Nanobody variants against a phosphoribosyltransferase family protein

A glycine in a surface loop of the target offered its backbone to two consecutive residues of the nanobody's CDR3. Around it lay an exposed arginine, a proline and the ends of two helices. The target was a phosphoribosyltransferase family protein from Alphaproteobacteria, possibly a single domain of it. All structures and effects described here came from a prediction model, and real binding may differ.

Target sequence: ALESLYAIPCKTLHAAPLLADWIRAEVEAPLIIGPDVESEQWVAAVAARVGAPHVVLSKQRLGDREVRIGLPDLAAHRGRRTVLIDDIASSGRTLVAAAEALGLQGFAPPVCVVVHAVFGDDALARLQAVAQQIVSTDSIPHPTNAIWLAPLIAGRRP

Starting nanobody: QVQLQESGGGLVQAGGSLRLSCAKSGRTFSNYTMGWFRQAPGKEREFVAAIWWKGGYANYADSVKGRFTILRDKGMNTAYLQMNSLEPEDTAVYYCAANPNGQFAREFFTFWGQGTQVTVSS

Numbering is sequential along each chain, with no antibody scheme. Mutations are always in the nanobody, and each variant was built on and compared with the template, meaning the best design up to that point.

The first variant combined Y57A, G102Y and A105S. In CDR2, Y57 had hydrogen-bonded to the backbone of target E100 and lain against E100, G103 and V130. In CDR3, G102 had grazed target A108 and P109, and A105 had paired backbones with the loop glycine, target G106. Placed in the template, these mutations seemed highly unfavorable to predicted binding. The model found no reliable pose, perhaps because a ring was lost at 57 or crowded in at 102.

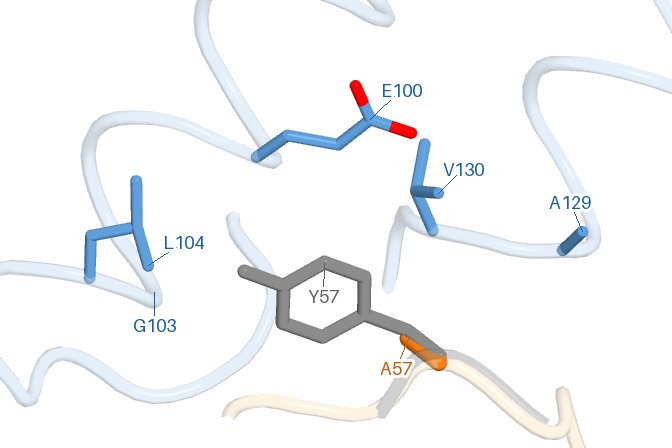
Y57A laid over the template's pose near target E100, G103 and V130, with the old side chain gray, the new one orange and target residues blue. Here and below, any dashes link polar atoms that lie close in one sampled model; the description keeps to bonds found in a majority of the models.

Y57F and G102N removed the hydroxyl from the tyrosine bonded to target E100 and again replaced the glycine near A108. This variant's predicted affinity was far lower than the template's, and its placement was uncertain. Phenylalanine keeps the ring, so the lost hydroxyl or the new side chain at 102 may have been responsible.

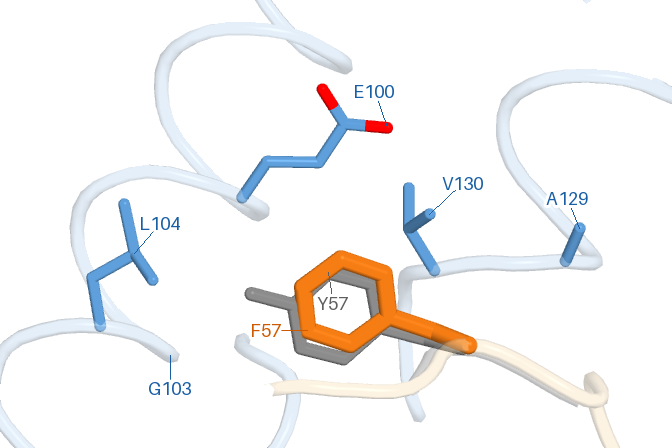
Y57F overlaid on the template's pose beside target E100, G103 and V130.

N101S, E107M and F108R all fell in CDR3. The backbone of N101 had bonded to target R81, E107 had formed a salt bridge with R78, and F108 had rested on G79. With these mutations, the nanobody was expected to bind much less readily, and no dependable complex emerged. Removing an acid and adding a positive charge near target R78 was a likely cause.

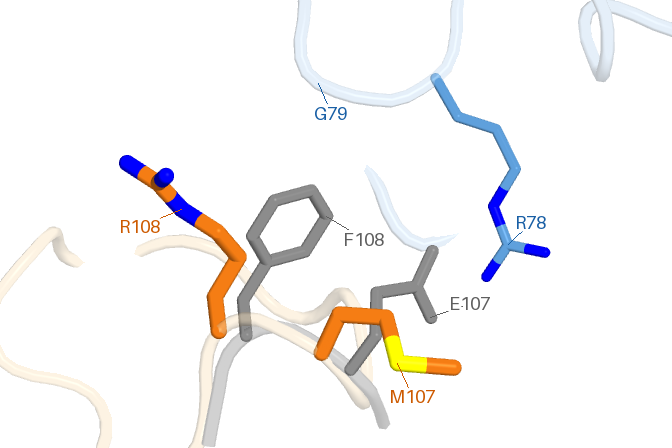
E107M and F108R overlaid on the template's pose at target R78 and G79.

Y57H and N59I changed the tyrosine on target E100 and a CDR2 asparagine that had bonded to the backbone of target G103 and touched L104. For this nanobody, the pair hindered modelled binding. The pose was unresolved, but histidine offers less surface than tyrosine, and isoleucine has no side-chain hydrogen bond donor.

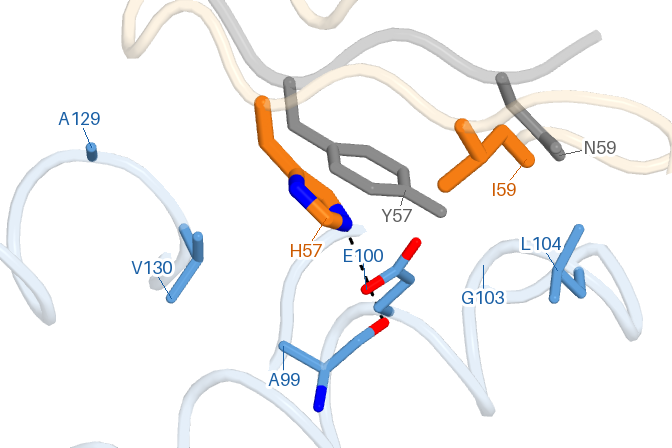
Y57H and N59I near target E100, G103 and L104.

N59H, F104L and A105T altered that asparagine and both residues whose backbones paired with target G106. The set amounted to a large downgrade in predicted binding, with no trustworthy pose. Backbone bonds can survive a change of side chain, but a branched threonine or the loss of a ring may have disturbed the loop presenting them.

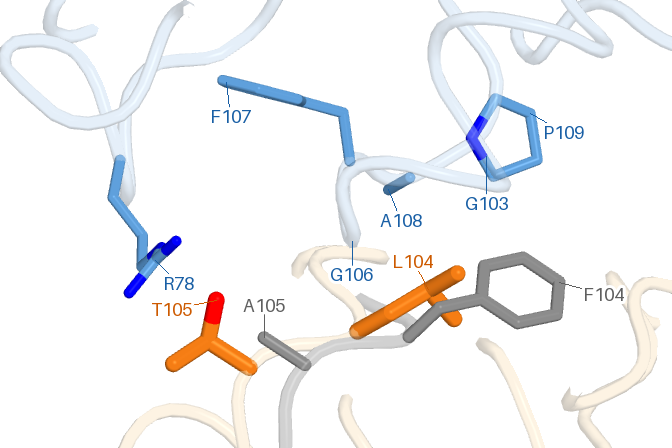
F104L and A105T around target G106, F107 and P109.

W52F and Y57W changed two CDR2 aromatics. W52 had covered target P109 and A129 through Q132, while Y57 had lain on E100, G103 and V130. Together they appeared highly favorable to predicted binding, and the variant became the template. F52 kept the old contacts except Q132, W57 added target L104, and nanobody F104 reached P109. The hydrogen bonds from 57 to target E100 and from N59 to G103 both disappeared, which suggested that a better fit of rings on this largely nonpolar patch outweighed them.

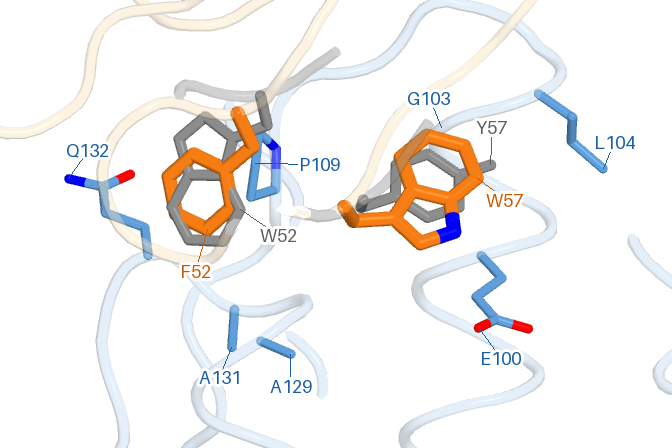
W52F and Y57W among target E100, L104, P109 and A129.

F52A and N59R replaced the ring on target P109 and A129 through A131, and an asparagine that now only skimmed G103 and L104. Computed affinity came out far below the template's, and the nanobody could not be placed with confidence. Alanine probably left the patch uncovered, and arginine may have been too large at 59.

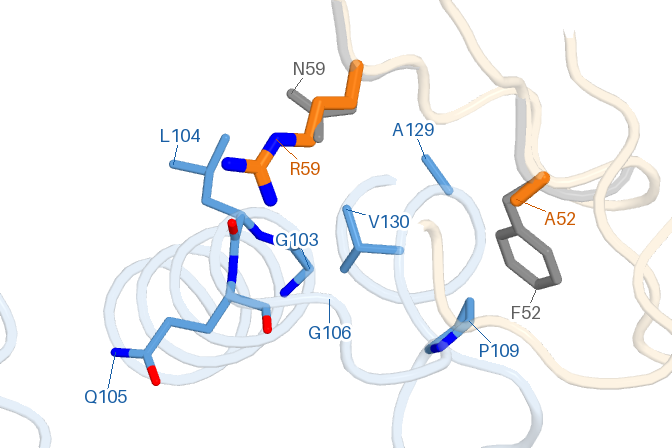
F52A and N59R overlaid on the template's pose near target L104, P109 and V130.

F52W restored the original tryptophan over target P109, and F104Y added a hydroxyl to the residue touching G106 and P109. The nanobody was now predicted to bind much less readily. W52 regained target Q132, Y104 kept its backbone bond and added G103, and nanobody N59 touched L104, while N31 lost its contact with Q132. These contacts did not explain so large a drop.

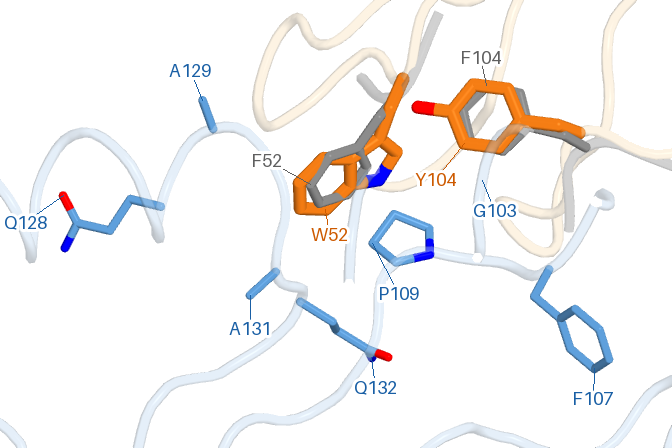
F52W and F104Y with target G103, P109 and Q132.

G55P and N59F changed two CDR2 residues at the margins, G55 brushing target Q128 and A129 and N59 brushing G103 and L104. They severely hindered modelled binding and left no credible pose. Proline restricts a backbone that glycine leaves free, so it may have distorted the CDR2 turn, although the bulk at 59 could also have mattered.

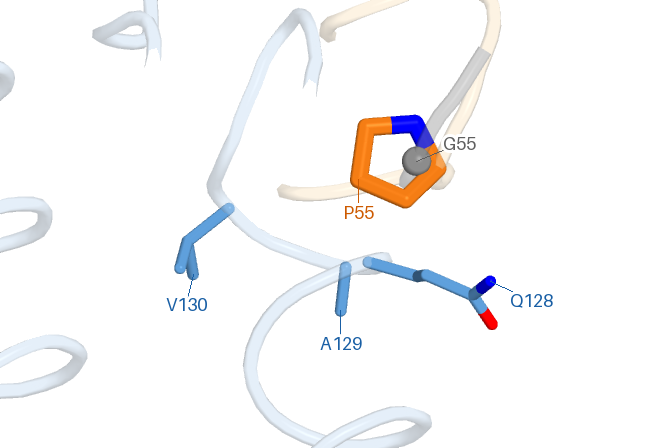
G55P overlaid on the template's pose beside target Q128, A129 and V130.

N31T changed the CDR1 residue lying against target Q132, and E107D shortened the acid paired with R78. The pair was an upgrade to predicted binding and was carried into the template. T31 stayed on Q132, D107 kept the salt bridge, and nanobody Q103 regained a contact with target A108 seen in the starting design. The shorter acid may have held CDR3 closer, but neither mutation was tested alone.

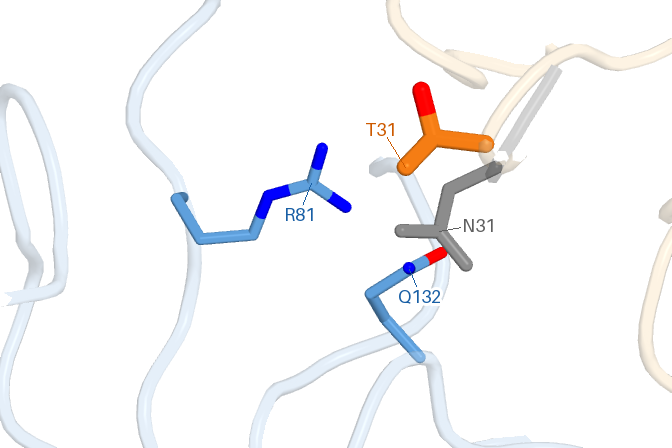
N31T near target R81 and Q132.

W57Y and G102V changed the glycine near target A108 and the tryptophan that covered E100, G103, L104 and V130 and by now also paired backbones with A129. In the template, they seemed strongly unfavorable to computed binding, and no firm pose was found. Tyrosine had been workable in the starting design, so suspicion fell on valine at 102 as well as on the smaller ring.

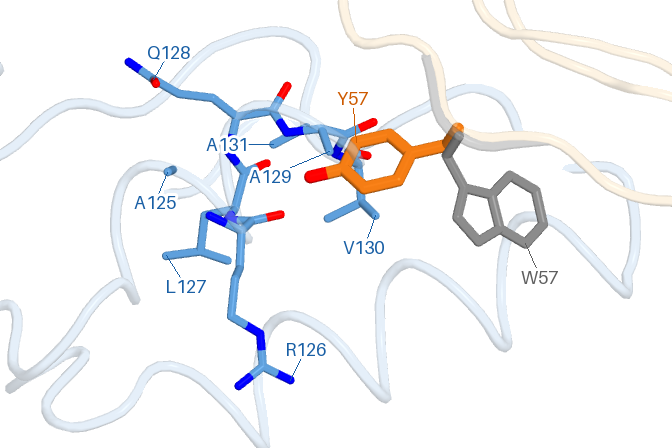
W57Y overlaid on the template's pose near target Q128, A129 and V130.

Q103G, A105N and F108Y altered CDR3 residues that had touched target A108, G106 and the R78–G79 pair, respectively. The variant's expected affinity was far lower than the template's, with its position on the target in doubt. Glycine may have loosened the loop, and the other mutations added polar groups where nonpolar side chains had sat.

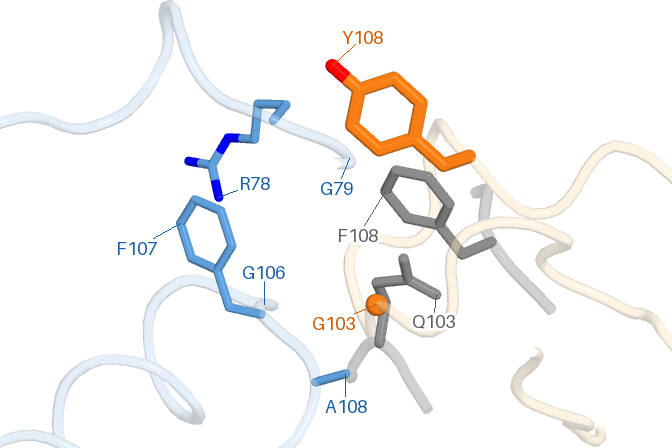
Q103G and F108Y with target R78, G79 and A108.

F104Y and A105G changed both backbone partners of target G106, the first of which had also touched P109. So mutated, the nanobody was predicted to bind far less readily and had no settled pose. Tyrosine at 104 had now failed in two combinations, hinting that its hydroxyl was unwelcome, though glycine could also have made the loop too flexible.

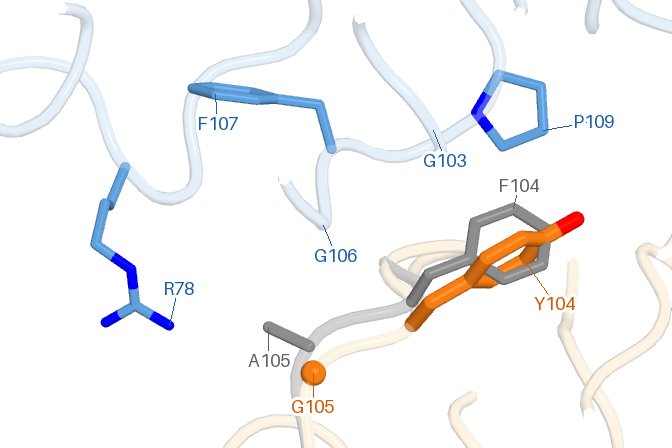
F104Y and A105G overlaid on the template's pose around target G106 and P109.

G55A added a methyl group near target Q128 and A129, and F108L removed the ring lying on R78 and G79. The two greatly hindered predicted binding, and the model gave no convincing complex. The turn may have needed glycine, or leucine may have matched the flat surface at target G79 poorly.

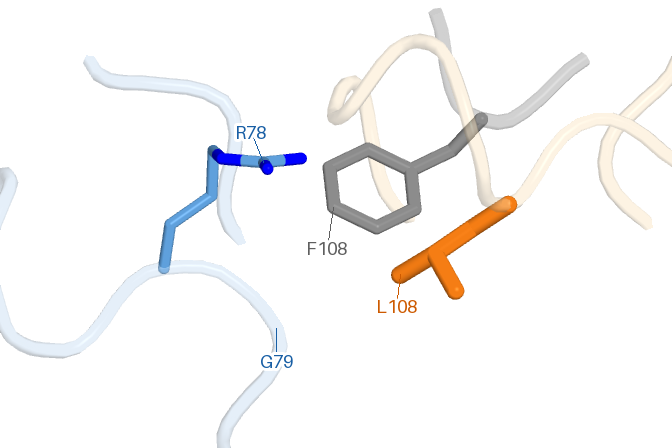
F108L next to target R78 and G79.

G102R and D107R put arginines in place of the glycine by target A108 and P109 and the acid bridged to R78. This was a major downgrade in modelled binding, without a reliable pose. Repulsion from target R78 and R81 was plausible. Every replacement of G102 had also accompanied a loss, though always alongside other mutations.

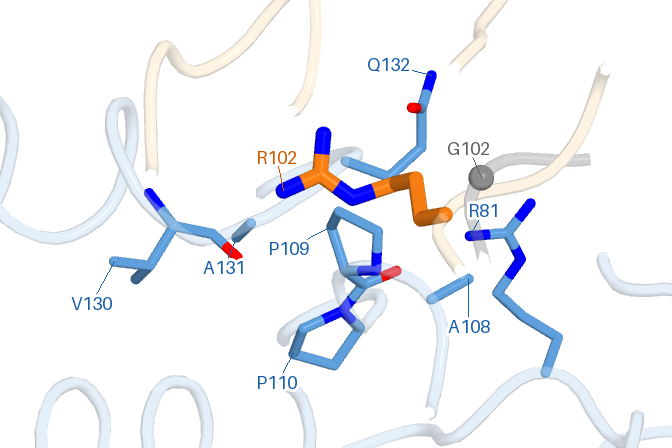
G102R overlaid on the template's pose near target R81, A108 and P109.

F52H and K54N changed the ring over target P109 and V130 and the CDR2 lysine bonded to the backbone of Q132. They appeared very unfavorable to predicted binding, and the pose was indeterminate. Histidine was perhaps too polar for the patch, and asparagine too short to reach Q132.

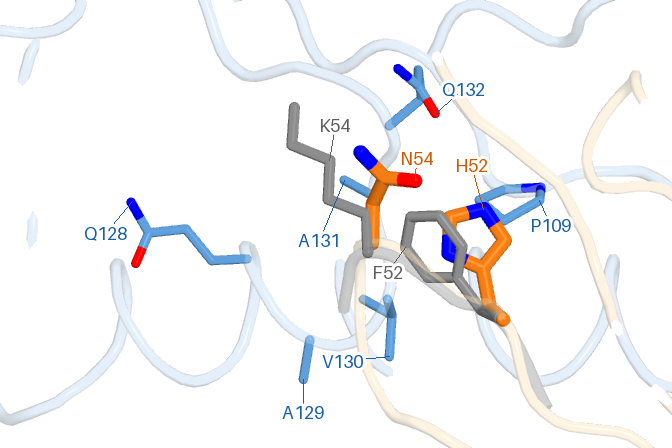
F52H and K54N overlaid on the template's pose near target P109, V130 and Q132.

N59T, N99S and Q103Y changed a residue skimming target G103 and L104, one with no stable target contact, and one resting on A108. Predicted affinity was higher than the template's, and all three were kept. Y103 hydrogen-bonded to the backbones of target G79 and R80 and lay against G79, G106, F107 and A108. T59 only grazed L104 and S99 stayed off the target, while nanobody F104 gained target G103 and F108 lost R78. The tyrosine, bridging two target loops, was the likeliest contributor, but it was not isolated.

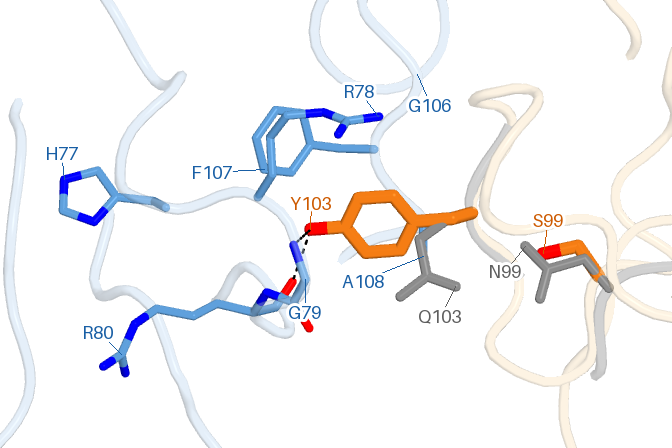
Q103Y and N99S, with target G79, R80, F107 and A108.

That variant was the best overall, carrying N31T, W52F, Y57W, N59T, N99S, Q103Y and E107D. It was predicted to bind far better than the starting nanobody, with a confidently modelled interface.

Final nanobody: QVQLQESGGGLVQAGGSLRLSCAKSGRTFSTYTMGWFRQAPGKEREFVAAIFWKGGWATYADSVKGRFTILRDKGMNTAYLQMNSLEPEDTAVYYCAASPNGYFARDFFTFWGQGTQVTVSS

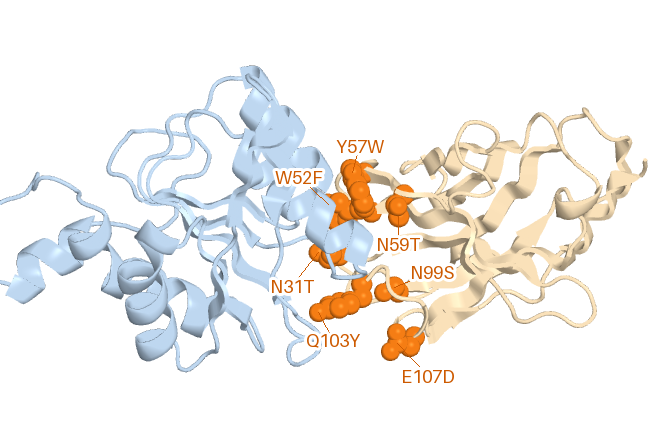
The whole final complex, with the target pale blue, the nanobody pale orange and side chains that differ from the start as orange spheres.

Overall, the predictions favored aromatic cover for the target's nonpolar surface and hydrogen bonds to its exposed backbone. In CDR2, that meant F52 over target P109 and A129 through A131, and W57 across E100, G103, L104 and V130. In CDR3, it meant Y103 reaching the backbone of target G79 and R80, F104 and A105 pairing with G106, F108 on G79, and an acid at 107 facing R78. Nanobody T31 and K54 bonded to target Q132, and the backbone of N101 to R81.

The predictions disfavored small or polar replacements at 52 and 57, bulk at 59, positive charge near the target's arginines, and departures from G55, G102, F104, A105 or F108. Because every variant carried several mutations, these preferences were inferred from combinations and remained tentative for any single position.